The binder covered a mixed surface on 2-amino-4-hydroxy-6-hydroxymethyldihydropteridine pyrophosphokinase from Pseudomonadota, an enzyme of folate biosynthesis. Hydrophobic side chains from the target's N-terminal region and nearby loops lay beside a stretch of accessible backbone and several arginines. All structures and binding effects described here were computed, and none of the binders was made or assayed.

Target sequence: MDVVGVLESVPFPVSAFVGLGANLGDPVCAVRHAVAELARIAVTRVERVSSLYRTTPVDAAGPDFINAVAEVRTALPALDLLAALHEIEHRSHRVRTYRNAPRTLDLDLLLYADTALALPGLVVPHPRMWERAFVLIPLAEIAPEKVSNSLMEAVASQAVCRVGSAESVSTPEAG

Starting minibinder, 75 residues: SEEEKRKAKIFKELLKILVKLVQDARKEAKKEVEKIAKEHGLSEDQKLKLIGLMENAINEAGYETVKLIYKILNQ

Structure prediction before any mutation:
Amino acid sequence: MDVVGVLESVPFPVSAFVGLGANLGDPVCAVRHAVAELARIAVTRVERVSSLYRTTPVDAAGPDFINAVAEVRTALPALDLLAALHEIEHRSHRVRTYRNAPRTLDLDLLLYADTALALPGLVVPHPRMWERAFVLIPLAEIAPEKVSNSLMEAVASQAVCRVGSAESVSTPEAG
Amino acid sequence: SEEEKRKAKIFKELLKILVKLVQDARKEAKKEVEKIAKEHGLSEDQKLKLIGLMENAINEAGYETVKLIYKILNQ
């Protein structure tokens, strides 16, 4: 049993992966705004962001979701990063939504370094990420080493399609 | 090893201090920009852009400091 040095096994800043989802109001705008908010988390940088993906709900009701996955590098401990994500969600929900306001933004901590954590209020890897195409497909786009071929095959029947960039895209002007 | 565990504990303690300092500095910068904006009649857009600029500079300095702490502890 090899012992890896604590600093080497958890060298800060660490990589963490965040799932983003929204299905009400302007979900494309909500997800794009949330990506910008991730970059404002203390001692944290956004490294990579997937495309935006649309997912049709399986049940008969509810609008389509817009999903993405982002990789951040952070010096925050996992619970503090989760709290920062929660703060972003709360700010999104507080914007003049009223009475029975539907969910406008969900942020999930999917992975934190290469660790497994089971803490009060936090389980990583996220327990249901491995069954969800709307997580695995965007994750595979930016971190294909995290998603095996068998995992992708297992979710292949779930309808998920790429619909755009999580950031504004400049169109080159014809010279 | 015991040396690696000691370094990890020191790093964690220093990181906690640094994160607190970054958060406090961002809060203070926002407060001061809001005061300046009110005193000089800056538009809401100008105020928000200046707050964002200050917060980003502080966050980047904190992020880079983390890397230096790690480097020093592994000398």
């Amino acid at each position: 049993m090899d012992v890896v040095g604590v600093l080497e096994s958890v060298p800060f800043p660490v990589s963490a992966f965040v799932g983003l989802g929204a299905n009400l109001g302007d979900p494309v705008c909500a997800v794009r705004h949330a990506v910008a908010e991730l970059a404002r988390i203390a001692v944290t940088r956004v490294e990579r962001v997937s495309s935006l993906y649309r997912t049709t709900p399986v049940d008969a009701a509810g609008p389509d979701f817009i999903n993405a996955v982002a990789e951040v590098r952070t010096a925050l401990p996992a619970l503090d990063l989760l709290a920062a994500l929660h703060e972003i969600e709360h700010r999104s929900h507080r914007v003049r939504t009223y009475r029975n306001a539907p969910r406008t933004l969900d942020l999930d901590l999917l992975l934190y370094a290469d660790t497994a954590l089971a803490l009060p209020g936090l389980v990583v890897p996220h327990p249901r990420m491995w069954e969800r195409a709307f997580v695995l497909i965007p994750l595979a786009e930016i971190a294909p080493e995290k998603v095996s071929n068998s995992l992708m095959e297992a979710v292949a029947s779930q309808a998920v399609c790429r619909v755009g960039s999580a950031e504004s895209v400049s169109t080159p002007e014809a010279g | 090893s015991e040396e690696e565990k000691r370094k990890a504990k020191i790093f964690k303690e220093l990181l906690k201090i640094l994160v607190k300092l970054v958060q406090d500095a961002r809060k203070e910068a926002k407060k001061e920009v809001e005061k300046i904006a009110k005193e000089h009649g800056l538009s809401e857009d100008q105020k928000l852009k200046l707050i964002g600029l200050m917060e980003n500079a502080i966050n980047e300095a904190g992020y880079e400091t983390v890397k230096l702490i790690y480097k020093i502890l592994n000398q």

Two binder helices met this surface. The first contributed mainly hydrophobic side chains, and the second a mixture of hydrophobic, polar and charged ones. Each trial introduced substitutions into the best binder so far, termed the incumbent, and was judged against it.

## Trial 1: L15Q/N59W

In the first helix, L15 rested against target F12 and A75. In the second, N59 touched target A42 and hydrogen-bonded to the backbone of I41, V43 and T44. L15Q/N59W ranked lower than the starting design, which was kept. The variant could not be placed reliably on the target. Glutamine may have weakened a hydrophobic contact, and tryptophan probably could not reproduce the small amide's hydrogen bonds, but the effects were not separated.

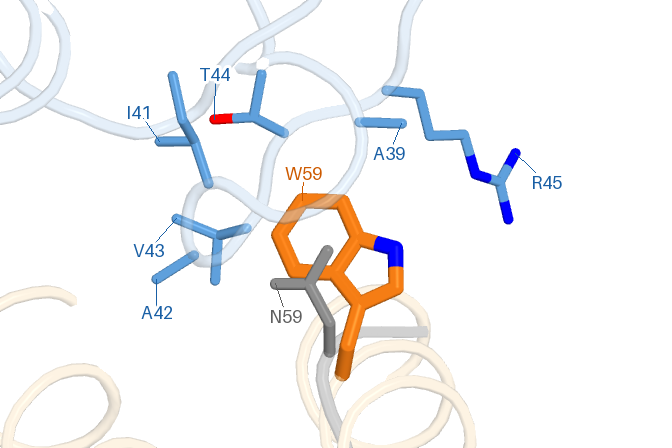
N59W laid onto the earlier pose beside target A39 and I41 to R45, with the old side chain gray, the new one orange and target residues blue. The close-ups each come from a single predicted structure, whose polar contacts are dashed; a bond that most other predictions lack is treated as absent in the text.

## Trial 2: N56E/Y70H

Both substitutions fell in the second helix, where N56 had no stable partner and Y70 lay against target L7 and P11. The pair was predicted to bind better and was carried forward. H70 now contacted target F12, E56 remained unengaged, and binder V19 lost its contact with target L76. These changes did not clearly explain the gain.

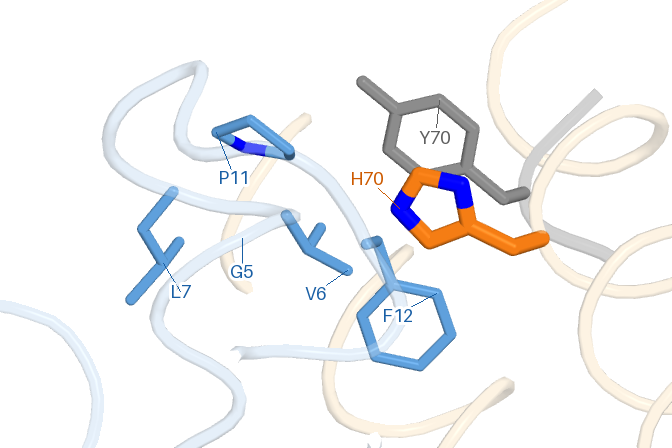
Y70H near target L7, P11 and F12.

## Trial 3: E55Q

E55Q removed the charge from a second-helix residue that formed a salt bridge with target R40. The substitution was predicted to be harmful and was dropped. Q55 only grazed the arginine. Since the two side chains are similar in size, the lost attraction was the likely cost in this background.

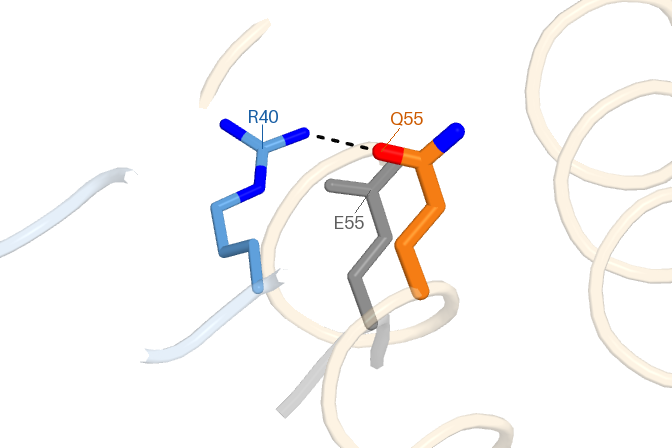
E55Q beside target R40.

## Trial 4: R26Q

R26, in the first helix, hydrogen-bonded to the backbone of target R40, bringing two positive charges close together. R26Q ranked higher and became the incumbent. Glutamine preserved the hydrogen bond, presumably without the repulsion. Elsewhere in the binder, E56 gained a salt bridge to target R40, E55 packed against that arginine, and V22 settled onto target A42.

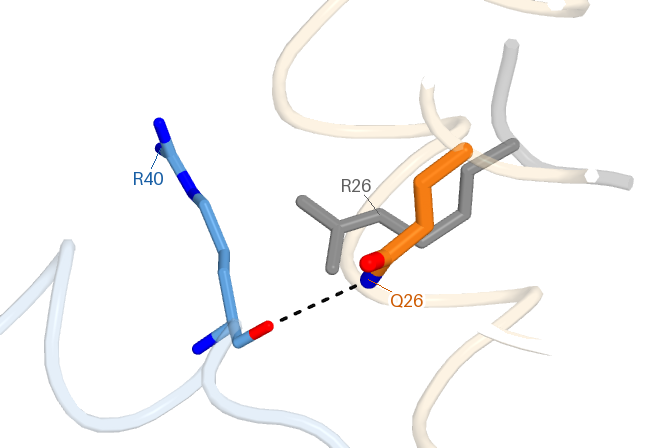
R26Q beside target R40.

## Trial 5: A8F/V19D

Within the first helix, A8 lightly touched target V4, while V19 sat against target V43. A8F/V19D was predicted to be strongly deleterious and was rejected. No dependable binding geometry emerged. Burying an aspartate against a hydrophobic surface is costly and could account for this, although the bulky phenylalanine may also have interfered.

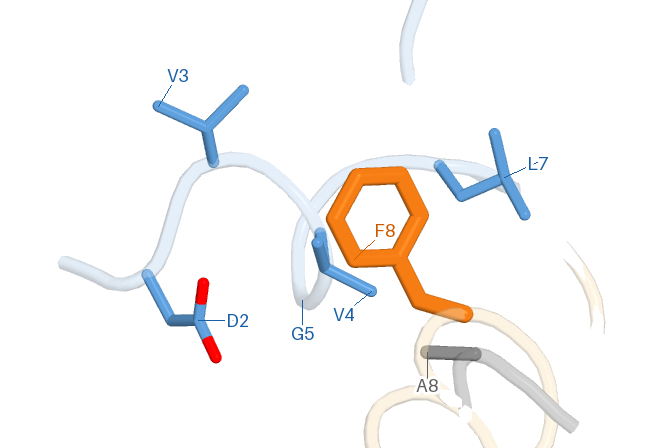
A8F laid onto the earlier pose, near target V3, V4 and L7.

## Trial 6: V22T/N59D

Binder V22 and N59 both contacted target A42, and N59 hydrogen-bonded to the target backbone at A39, I41, V43 and T44. With V22T/N59D, the design ranked far below the incumbent. Its placement was uncertain, even though both substitutions roughly preserved shape. Aspartate lacks the amide group that donates hydrogen bonds to backbone carbonyls, and threonine adds polarity to a nonpolar contact, so either could have been responsible.

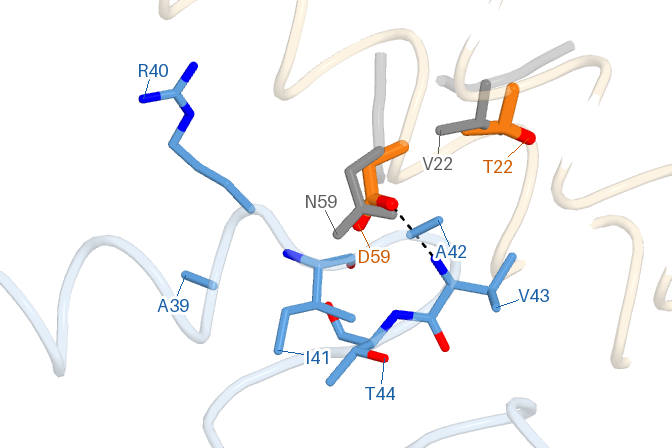
N59D and V22T beside the target segment from A39 to T44.

## Trial 7: E64R

E64R reversed the charge of a second-helix residue paired with target R45. The variant was predicted to bind worse, so E64 stayed. R64 found no lasting partner, and binder F11 lost contact with target L7. Exchanging a salt bridge for a like charge was the simplest explanation.

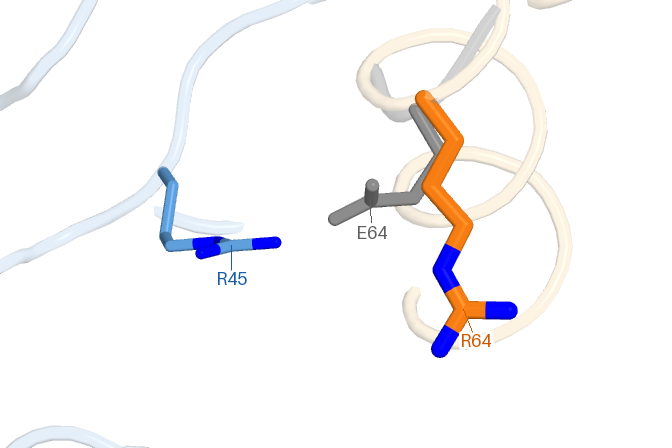
E64R near target R45.

## Trial 8: N59Y/N74T

This pair replaced the backbone-binding N59 and the nearly C-terminal N74, which brushed target E8. It ranked much lower and was set aside. The modelled complex was too uncertain for contacts to be assigned. A tyrosine ring probably fitted poorly where the asparagine had met the target backbone, though a contribution from N74T could not be excluded.

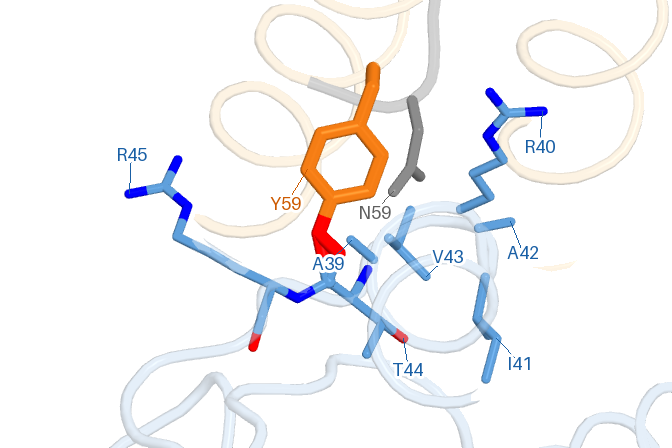
N59Y beside the target segment from A39 to R45.

## Trial 9: A8S/Q23N

A8 and Q23, both in the first helix, made only glancing contact with target V4 and A42, respectively. A8S/Q23N was predicted to be beneficial, and both substitutions were adopted. S8 skimmed target V4 and L7, while N23 remained marginally in touch with A42. Such light contacts offered no evident reason for the improvement.

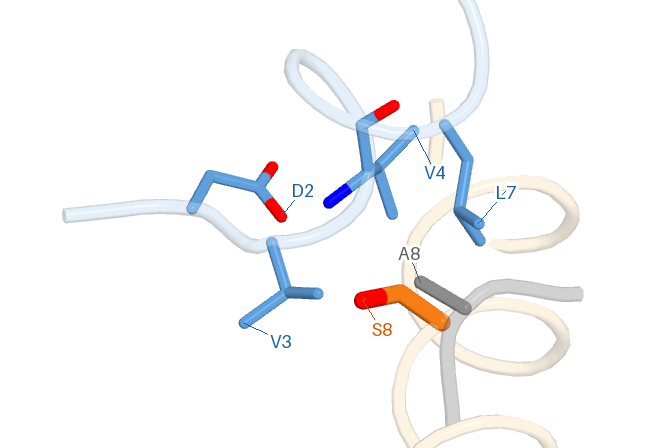
A8S near target D2, V3, V4 and L7.

## Trial 10: N23V/E60Y

Binder N23 lay at the edge of target A42, and E60, in the second helix, formed a salt bridge with target R45. Predicted binding was far worse with N23V/E60Y, and the incumbent stood. V23 remained peripheral, while Y60 lay against the arginine without offsetting its charge. Binder E64 also lost its bridge to that arginine, and H70 lost a hydrogen bond it had by then formed to the backbone of target L7. Binder E4 no longer approached the like-charged target E8, but any relief was probably outweighed by the lost salt bridges.

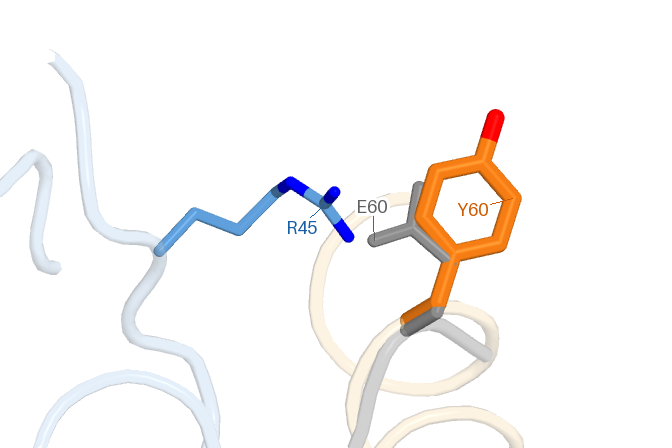
E60Y beside target R45.

## Trial 11: L18G/K67A

L18, in the first helix, covered target V43. K67, in the second, leaned on target P13 near the positive charge of R45. L18G/K67A was predicted to be very harmful and was not retained. The binder shifted, leaving G18 without a stable contact and A67 against target F12, and both binder F11 and H70 disengaged from target L7. Lost packing, perhaps compounded by glycine's tendency to destabilize helices, apparently mattered more than the removal of a repulsive charge.

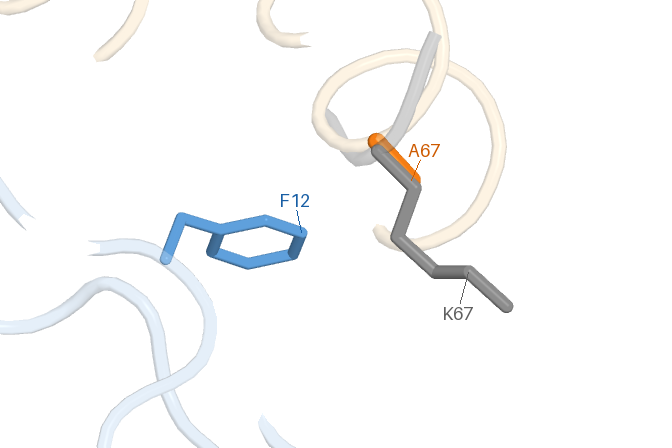
K67A near target F12, with the old binder laid onto the new pose.

## Trial 12: K5L/G62T

K5, early in the first helix, had no consistent contact with the target, and G62, in the second, just reached target V43. The K5L/G62T variant ranked lower and was discarded. Neither new side chain added a contact, while target L7 lost its packing with binder F11 and its hydrogen bond with H70. Threonine may have altered the local fit, but the contacts did not establish a cause.

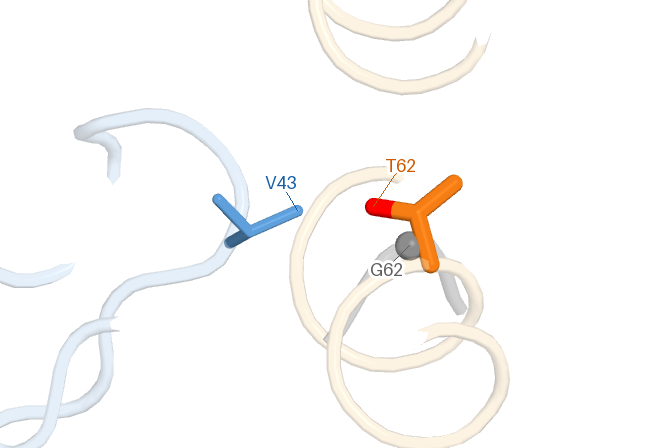
G62T near target V43.

## Trial 13: F11L

F11L replaced a first-helix aromatic ring that contacted target L7 and F12. This substitution was predicted to be deleterious, and phenylalanine was kept. Leucine reached target V6 and F12 but not L7, which also lost its contacts with binder H70. Hydrophobicity alone thus seemed insufficient, and the broad ring may have helped hold target L7 against both helices.

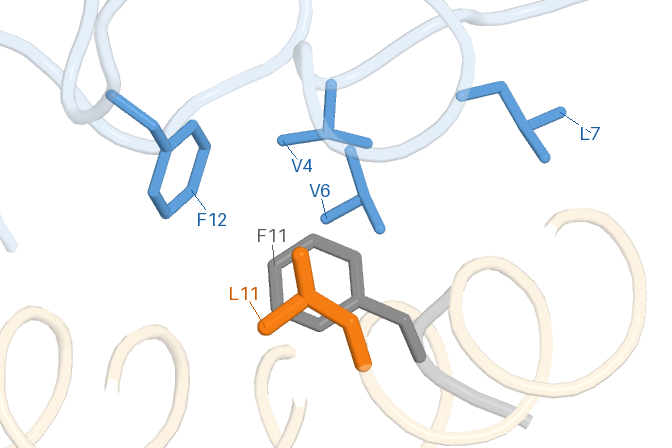
F11L among target V4, V6, L7 and F12.

## Trial 14: F11M/H70Y

Binder F11 and H70 both lay against target L7 and F12, with H70 also hydrogen-bonded to the L7 backbone. F11M/H70Y, which restored the original tyrosine, ranked below the incumbent. Each new residue retained only the contact with target F12. The loss of L7 echoed F11L and was a plausible cause, although neither substitution was isolated.

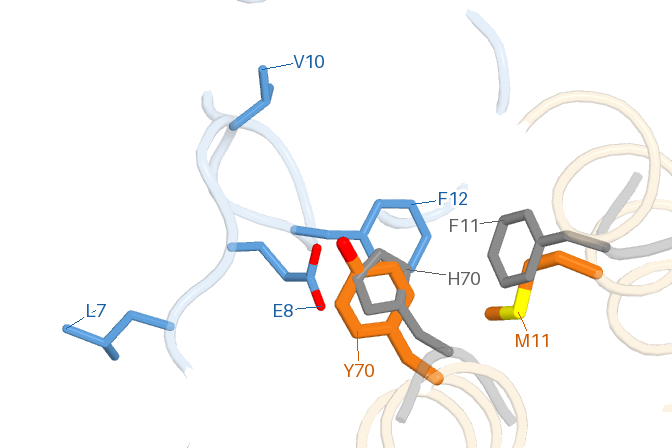
H70Y and F11M near target L7, E8, V10 and F12.

## Trial 15: V19S/G52L

Binder V19 rested on target A42 and V43, while G52, in the second helix, made slight contact with target R40. V19S/G52L was predicted to bind much worse and went no further. It had no well-defined position on the target. Serine may have been too small and polar to replace valine, or leucine may have crowded the arginine.

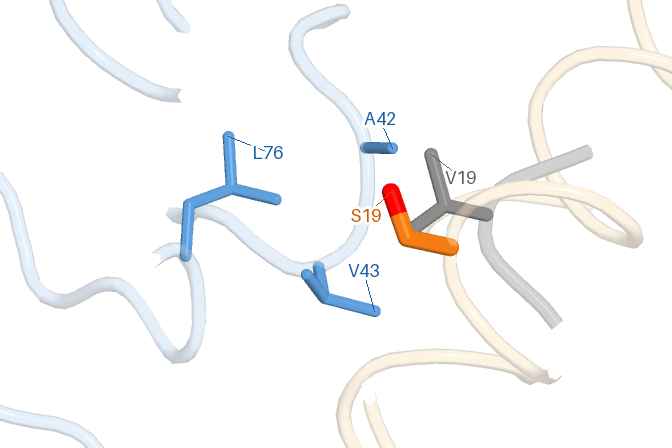
V19S near target A42, V43 and L76.

## Trial 16: V19A/E56T

V19A shortened the side chain facing target A42 and V43, and E56T replaced a glutamate that both packed against target R40 and paired with its charge. Together they ranked far lower, leaving the incumbent unchanged. No trustworthy arrangement of the complex was obtained. Reduced hydrophobic coverage would fit all the variants at position 19, but the missing acid could also have contributed.

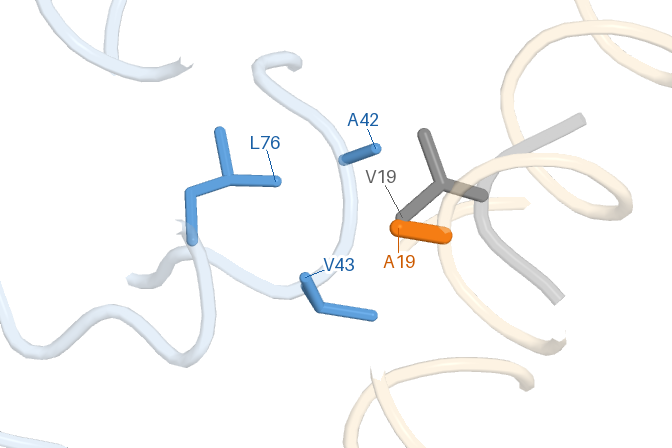
V19A near target A42, V43 and L76.

## Trial 17: S8A/E55Q

Binder S8 lightly contacted target V4 and L7, and E55 lay along target R40 in a salt bridge. S8A/E55Q was predicted to be helpful and became the incumbent. The restored A8 packed against target V4, and Q55 stayed against R40. Binder L15 lost contact with target A75, as did V66 with target F12.

E55Q alone had ranked lower in trial 3, when binder R26 was present and E56 was unengaged. With that repulsion gone and E56 paired with the arginine, the charge at position 55 may have become dispensable. The gain could not be assigned to either substitution alone.

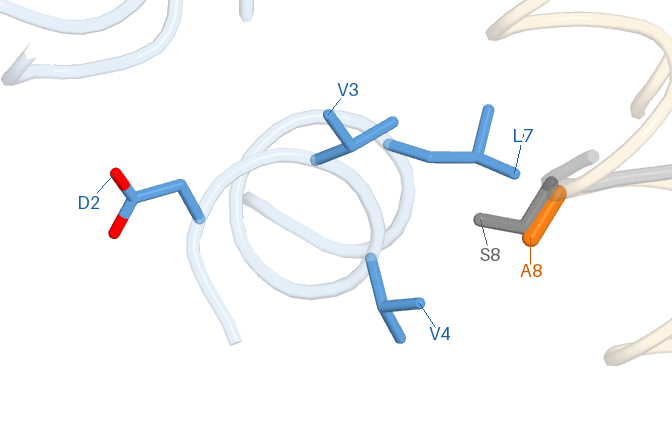
S8A near target D2, V3, V4 and L7.

## The resulting design

The best design overall came from trial 17 and differed from the start by Q23N/R26Q/E55Q/N56E/Y70H. It ranked far higher than the starting binder, and its interface was predicted with confidence.

Final sequence: SEEEKRKAKIFKELLKILVKLVNDAQKEAKKEVEKIAKEHGLSEDQKLKLIGLMQEAINEAGYETVKLIHKILNQ

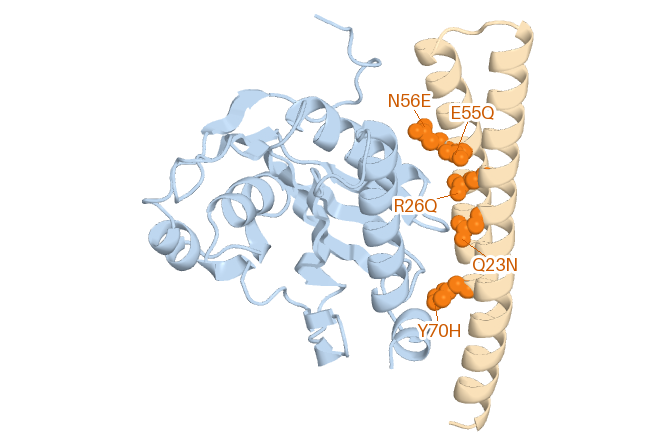
The final complex, with the target pale blue, the binder pale orange and side chains that differ from the start shown as orange spheres.

The predictions favored a small amide at binder position 59, able to hydrogen-bond to the target backbone at A39, I41, V43 and T44. Beside it, hydrophobic binder residues L18, V19 and V22 covered target A42 and V43. Every variant that replaced N59 or V19 ranked lower, although each carried a second substitution. Binder Y63 spanned target P13, V43 to R45, and R73, and V66 contacted target V43 and A75, but neither was varied.

Near the target's N-terminus, the preferred arrangement was phenylalanine at binder position 11 and histidine at 70, engaging both target L7 and F12. The target's arginines favored acidic partners, with binder E60 and E64 facing R45 and binder E56 facing R40. A neutral hydrogen-bonding residue suited position 26, whereas glutamine at 55 was accepted only in a background where E56 already paired with R40.

The predictions argued against added positive charge near these arginines, bulky or acidic replacements for N59, smaller or more polar residues in the hydrophobic patch, and substitutions that released target L7.